Engineer: The target is a bacterial barstar (barnase inhibitor) domain-containing protein.

Target sequence: MRTIVVDCDTVQTEADFWSAYVTAAEPEGAAYFGRNLDAFWDGLNGGPGWPGECELKLVNTQSLHPLRDGQFVQALRDIASRSTFVKVTLE

Starting nanobody, numbered sequentially along the chain: QLQLVETGGGLVKPGGSLRLSCVVSGFIVGLPMMAWVRQAPGKELEWVSSIYGLEGNIYYEDSVKGRFTISTDNAKNTLYLQMSSLKPEDTAVYYCARAYSIRGGYEPVHWGQGTQVTVSS

Backbone model:
Amino acid sequence: MRTIVVDCDTVQTEADFWSAYVTAAEPEGAAYFGRNLDAFWDGLNGGPGWPGECELKLVNTQSLHPLRDGQFVQALRDIASRSTFVKVTLE
Amino acid sequence: QLQLVETGGGLVKPGGSLRLSCVVSGFIVGLPMMAWVRQAPGKELEWVSSIYGLEGNIYYEDSVKGRFTISTDNAKNTLYLQMSSLKPEDTAVYYCARAYSIRGGYEPVHWGQGTQVTVSS
């Protein structure tokens, strides 16, 4: 199973995060990818934004803490706990 | 197997209220984008309301703002549309849909069979 690393170190906005994801994963349907949490869930389940079956490793995720007063990174943790086709980990 | 089943339609007088229900199986209603879409006799499909499961955003078509409320109940895996102050112009078949959130909009991928709402004196 291949591993895709998304480095969050320089992320300051949600748009930065989605750009980091798209750059690292080169997902299918990137042009149509909605760049929000619902779209990310859709992509992890085969919709636009699909990275293929893989381990998606989000690193330096402390950078995400200021987004939505911590609610953005928490939403990513919740998604990771539910994802089956893509193993999502936060470090 | 994915199923979306709408109920709660009926005949109601102008000014009345109805609550539409969409019972979902095969996925969790609170995770994807869900929508209500309607089709009046002889007209094209018209988007009515949507709810983004993870983002939490709720949107309404202008003519229903303040009168209709979309919501979910995750325990019952059900999407609702509470309709009040109903007008004859709201007469339509109402469909529940699961949609992908995409750039610039949404893409419906699964539909229910619809429930008829008729607003008439």
């Amino acid at each position: 199973m291949r591993t895709i690393v998304v480095d969050c170190d320089t992320v300051q906005t949600e748009a930065d995060f989605w750009s980091a994801y798209v750059t690292a994963a080169e997902p299918e349907g990137a042009a149509y990818f909605g760049r929000n949490l619902d779209a990310f869930w859709d992509g992890l389940n085969g919709g636009p934004g699909w990275p293929g079956e893989c381990e998606l490793k989000l690193v330096n995720t402390q950078s995400l803490h200021p987004l939505r007063d911590g609610q953005f990174v928490q939403a990513l943790r919740d998604i990771a706990s539910r994802s089956t086709f893509v193993k999502v980990t936060l470090e | 197997q994915l199923q979306l089943v709408e109920t709660g339609g009926g005949l109601v007088k102008p000014g009345g209220s109805l609550r539409l229900s969409c019972v979902v199986s095969g996925f969790i209603v609170g995770l994807p984008m869900m929508a209500w879409v309607r089709q009046a006799p002889g007209k094209e499909l018209e988007w009515v309301s949507s709810i983004y499961g993870l983002e939490g955003n709720i949107y309404y078509e202008d003519s229903v703002k303040g009168r209709f409320t979309i919501s979910t109940d995750n325990a019952k895996n059900t999407l609702y549309l509470q309709m009040s102050s109903l007008k004859p112009e709201d007469t339509a078949v109402y469909y529940c849909a699961r949609a992908y959130s995409i750039r610039g909009g949404y893409e419906p991928v699964h539909w229910g069979q619809g429930t008829q709402v008729t607003v008439s004196s």

Analyst: The structures are models, and every effect on binding is a prediction drawn from them, not a measurement.

Engineer: What does L54→F do in the binder's CDR2?

Analyst: Predicted affinity is much higher, and this variant becomes the parent. Both side chains lie against target L37, D38, W41 and I79, with a backbone hydrogen bond to D38. The ring may fit this largely hydrophobic patch better. Elsewhere, binder V29 gains a backbone hydrogen bond to target R82 and binder S101 meets target D38, while binder L31 loses contact with target W41 and R82.

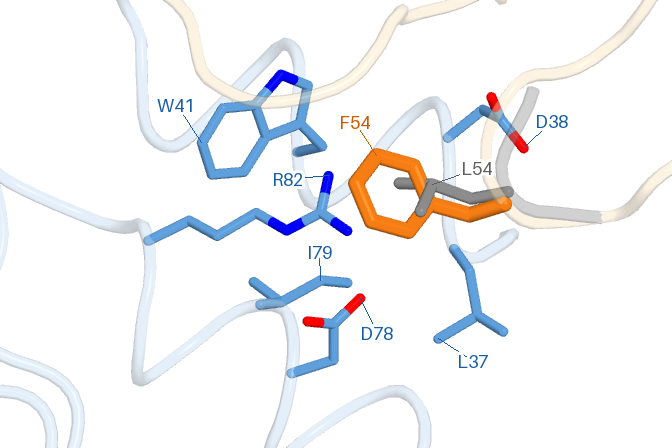
L54→F, with the old side chain in gray, the new one in orange, and target L37, D38, W41, D78, I79 and R82 in blue. In every panel, a dashed line is a polar contact in that particular model; a bond that most other predictions lack is treated as absent in the text.

Engineer: How about M33→V in CDR1?

Analyst: Predicted affinity is about the same, so the parent keeps methionine. Valine rests against target D38, which methionine only grazes. Binder E55 no longer sits close to the like charge of D38, but binder V29 loses its hydrogen bond to target R82. These changes may offset one another.

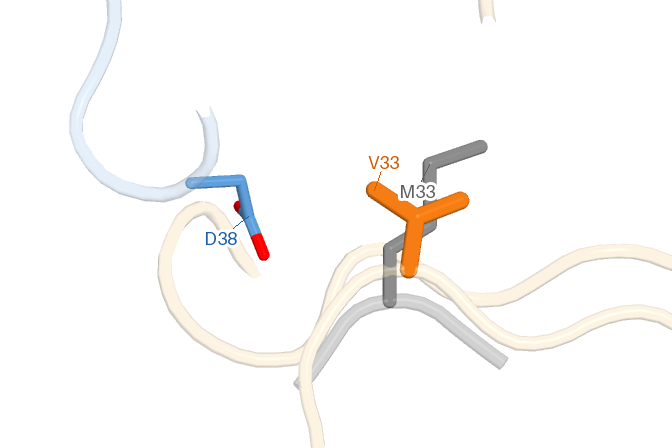
M33→V beside target D38.

Engineer: What happens with Y52→S in CDR2?

Analyst: The calculation favors it, and S52 is carried forward. Tyrosine leans against target D38, whereas serine hydrogen-bonds to it, so a small hydroxyl side chain plausibly suits that carboxylate better. Binder L31 regains target W41 and R82, and binder E55 settles against D38. In exchange, D38 loses its packing with binder F54 and its bond to the backbone of binder G53, and binder V29 no longer bonds to R82.

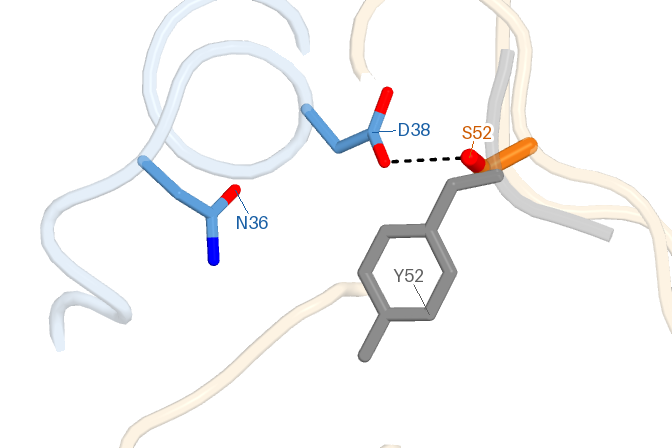
Y52→S with target N36 and D38.

Engineer: And L31→Q in CDR1?

Analyst: Predicted affinity is much lower, so leucine stays. Leucine contacts target W41 and R82. Glutamine remains against W41 and adds a backbone hydrogen bond to it, but loses R82. A nonpolar side chain seems better suited to the tryptophan ring and the arginine's hydrocarbon stem.

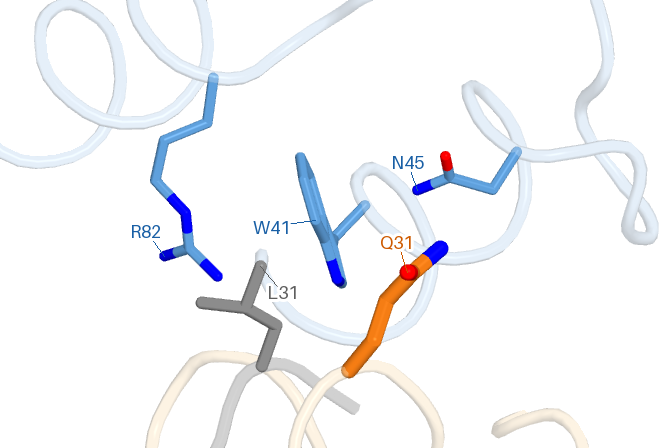
L31→Q with target W41, N45 and R82.

Engineer: What does the reversal F54→L do in this parent?

Analyst: It is strongly disfavored by the calculation, and F54 remains. Phenylalanine here touches target L37, W41, I79 and R82. Leucine trades R82 for contact with target D38 and keeps the backbone hydrogen bond to it. The preference for phenylalanine over leucine thus holds with either tyrosine or serine at binder position 52.

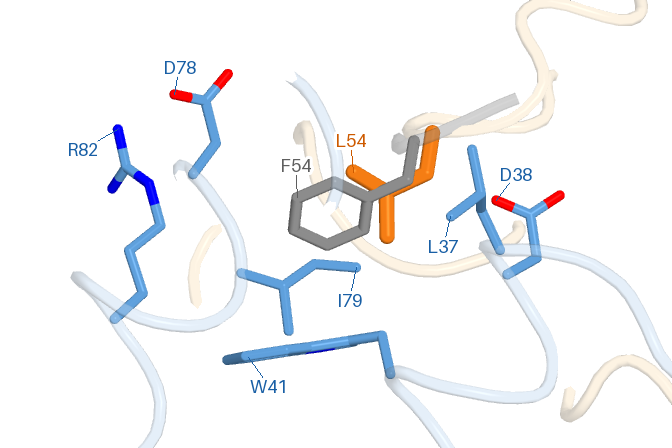
F54→L among target L37, D38, W41, D78, I79 and R82.

Engineer: How does I102→L in CDR3 fare?

Analyst: The calculation shows no real preference, and the parent is unchanged. Isoleucine only skims target Y32, G34 and P48, while leucine sits more fully against P48. That closer contact brings no evident benefit.

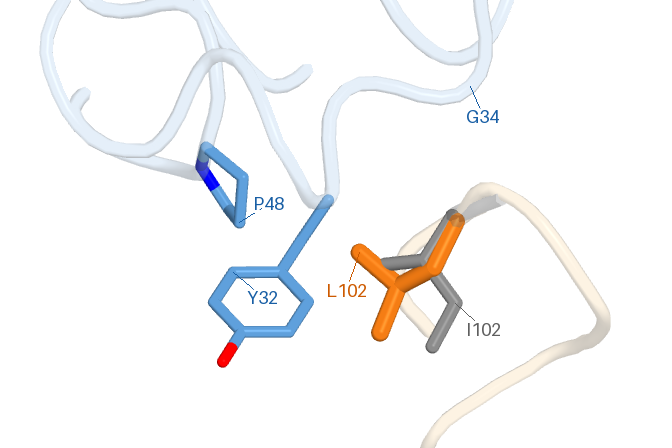
I102→L near target Y32, G34 and P48.

Engineer: What about M33→V now that the parent carries S52?

Analyst: Predicted affinity is higher, and V33 joins the parent. Methionine has no consistent target contact here, whereas valine nestles against target D38. The same substitution is neutral alongside binder Y52, so its value appears to depend on its surroundings. Perhaps valine supplies packing around D38 that is missing once the tyrosine is gone.

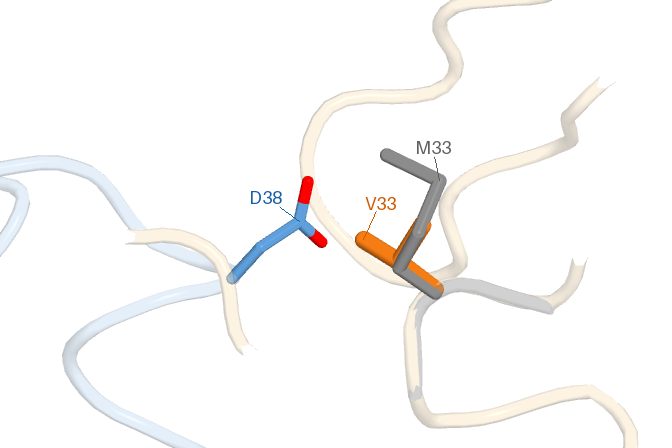
M33→V next to target D38.

Engineer: What comes of R98→P in CDR3?

Analyst: The calculation strongly disfavors it, so arginine is retained. In this parent, arginine makes only marginal contact with target D42, and proline makes none that lasts. That seems too little to explain so large an effect. Proline removes a positive charge and a backbone NH and restricts the backbone, which could disturb the base of the loop.

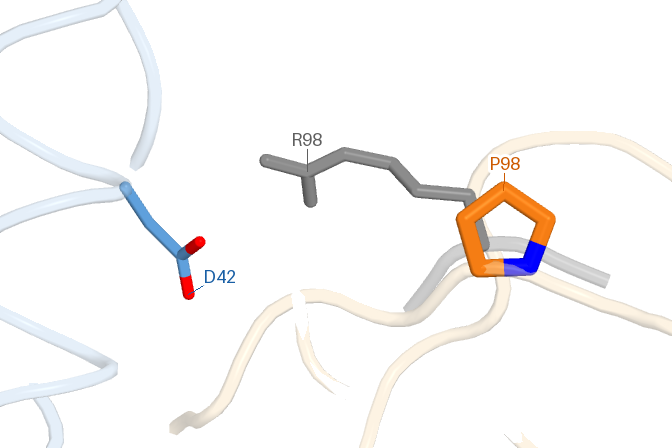
R98→P with target D42.

Engineer: And R103→Y, further along CDR3?

Analyst: Predicted affinity is essentially unchanged, and R103 stays. Both residues lie against target Y32 and share a backbone-to-backbone hydrogen bond with it. Tyrosine gives up arginine's hydrogen bond to the backbone of target A31, which suggests that this bond is dispensable.

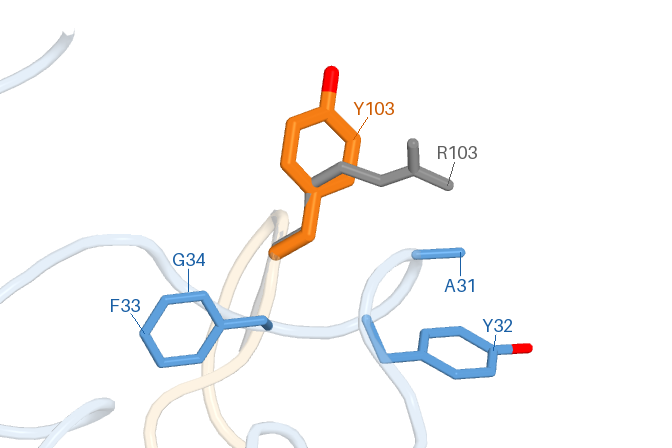
R103→Y with target A31, Y32, F33 and G34.

Engineer: What is the effect of A99→R in the same loop?

Analyst: Predicted affinity is far lower, so the parent keeps alanine. Either residue only brushes target D42, and the contacts don't explain the drop. One possibility is that the loop has no room for a long, charged side chain here.

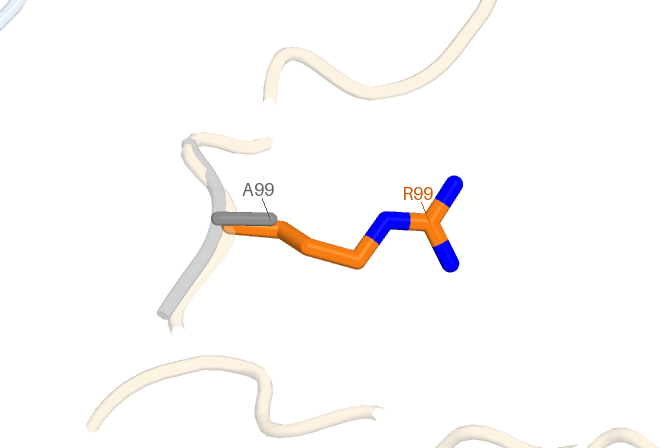
A99→R, with no target residue close enough to be drawn.

Engineer: How does F54→V in CDR2 compare with the parent?

Analyst: It is disfavored by the calculation and is not kept. Valine retains target L37, I79 and the backbone hydrogen bond to D38, and it also rests against D38. It no longer reaches target W41, so the short, branched side chain may cover this patch less well.

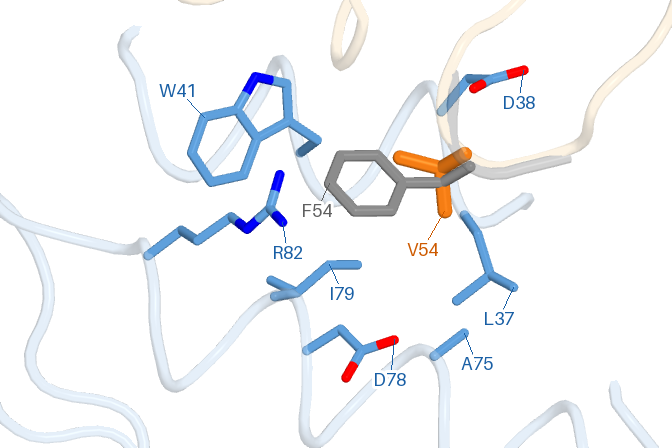
F54→V among target L37, D38, W41, A75, D78, I79 and R82.

Engineer: What about S101→A in CDR3?

Analyst: The variant is about level with the parent in predicted affinity, so serine remains. Alanine loses the hydrogen bond to target N36 but preserves the contacts with target D38 and A39 and the backbone hydrogen bond to D42. Small size and backbone placement may matter more here than the hydroxyl.

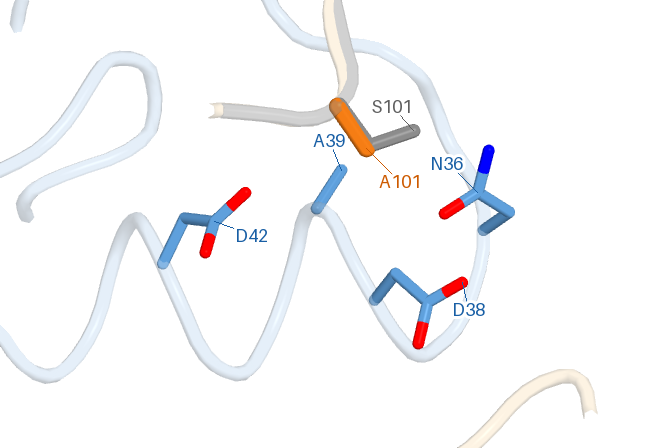
S101→A with target N36, D38, A39 and D42.

Engineer: What does F54→Q do?

Analyst: Predicted affinity hardly moves, and the parent keeps F54. Glutamine maintains contact with target L37, W41 and I79, retains the backbone hydrogen bond to D38, and adds packing against D38. An aromatic ring is therefore apparently not required. Leucine touches the same residues yet fares much worse in an earlier parent, a difference the contacts don't explain.

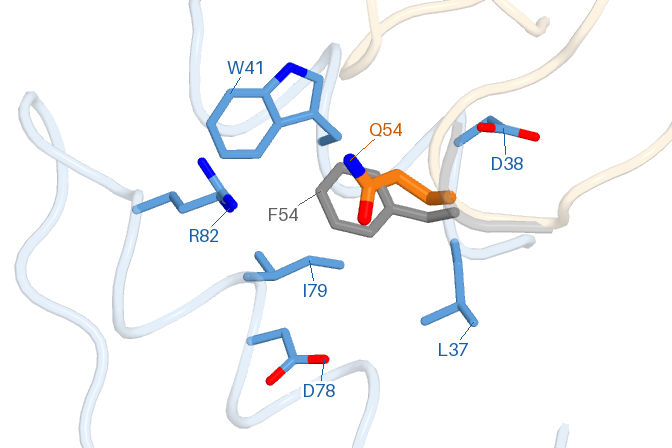
F54→Q among target L37, D38, W41, D78, I79 and R82.

Engineer: And F54→Y?

Analyst: The calculation rates it about the same, so phenylalanine stays. Tyrosine keeps target L37, W41, I79 and the backbone bond to D38, and gains a hydrogen bond to target D78. That bond may only repay the cost of taking the polar groups out of water.

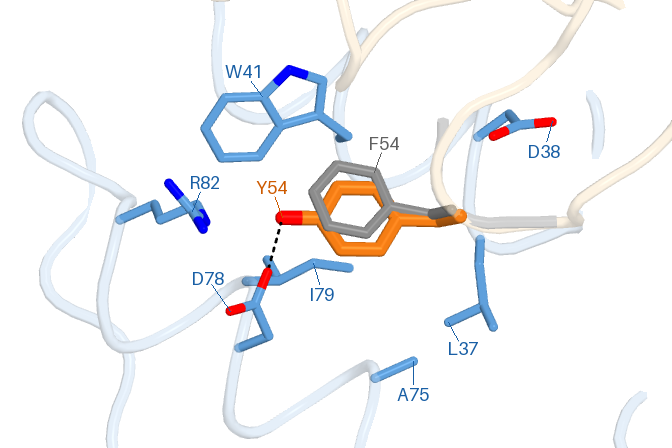
F54→Y among target L37, D38, W41, A75, D78, I79 and R82.

Engineer: How does I102→L fare with V33 in the parent?

Analyst: It is again neutral in the calculation, and isoleucine is retained. As before, leucine replaces glancing contacts with target Y32, G34 and P48 with firmer contact at P48. This spot seems to accept either isomer.

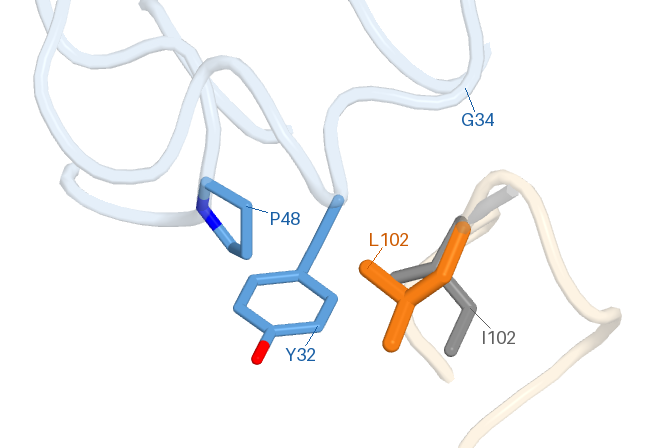
I102→L beside target Y32, G34 and P48.

Engineer: What happens with S52→K in CDR2?

Analyst: Predicted affinity is lower, so S52 stays. Serine's hydrogen bond to target D38 is lost, and lysine makes only slight contact with that residue despite its opposite charge. Binder E55 also ends up close to the like charge of D38. A short, well-placed donor appears to serve better than a long, flexible cation.

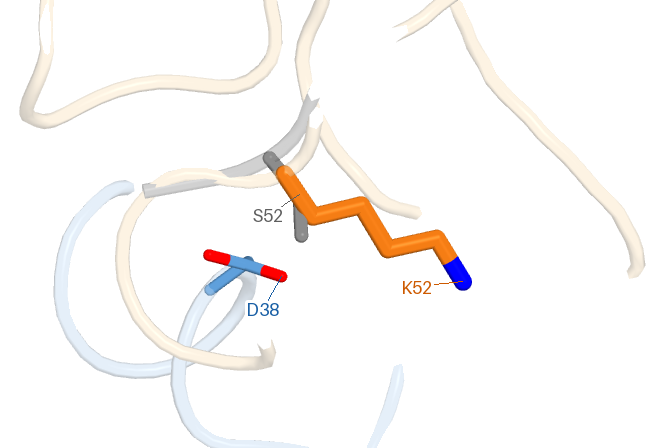
S52→K with target D38.

Engineer: And R98→Y in CDR3?

Analyst: The calculation disfavors it, and arginine remains. Tyrosine hydrogen-bonds to target D42, which arginine only grazes, and binder F54 gains contact with target D38, so the contacts don't account for the result. Since proline is also disfavored, arginine may contribute through its charge near an acidic surface or by supporting the loop.

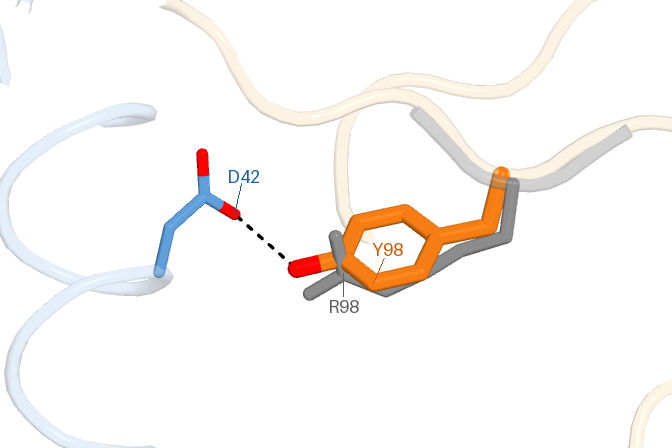
R98→Y beside target D42.

Engineer: Which design comes out best overall?

Analyst: The one carrying M33→V, Y52→S and L54→F. Its predicted affinity is much higher than that of the starting nanobody, and its interface is modeled with confidence.

Final sequence: QLQLVETGGGLVKPGGSLRLSCVVSGFIVGLPVMAWVRQAPGKELEWVSSISGFEGNIYYEDSVKGRFTISTDNAKNTLYLQMSSLKPEDTAVYYCARAYSIRGGYEPVHWGQGTQVTVSS

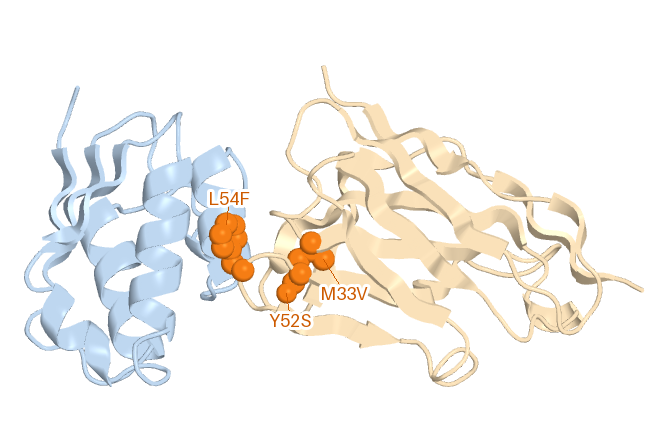
The whole final complex, with the target in pale blue, the binder in pale orange and the side chains that differ from the start as orange spheres.

Engineer: So what does this target want from a binder?

Analyst: The predictions favor covering the helical patch formed by target L37, W41, I79 and R82. Binder position 31 does so better with leucine than with glutamine. Position 54 takes phenylalanine, with tyrosine and glutamine about equal to it, while the branched aliphatic leucine and valine are disfavored.

Around target D38, they favor compact side chains: a hydrogen-bonding serine at binder position 52 rather than tyrosine or lysine and, with that serine present, valine at 33. Binder E55 bonds to target L37 and D38 and forms a salt bridge with R68, and binder Y100 lies against target D42, G47 and P48, though no variant tests either position.

In CDR3, binder positions 101 and 103 make backbone hydrogen bonds to target D42 and Y32, and they tolerate alanine and tyrosine respectively. Position 102 accepts isoleucine or leucine. The predictions favor keeping binder R98 and A99 despite their slight contact with the target, and avoiding proline or tyrosine at 98 and arginine at 99.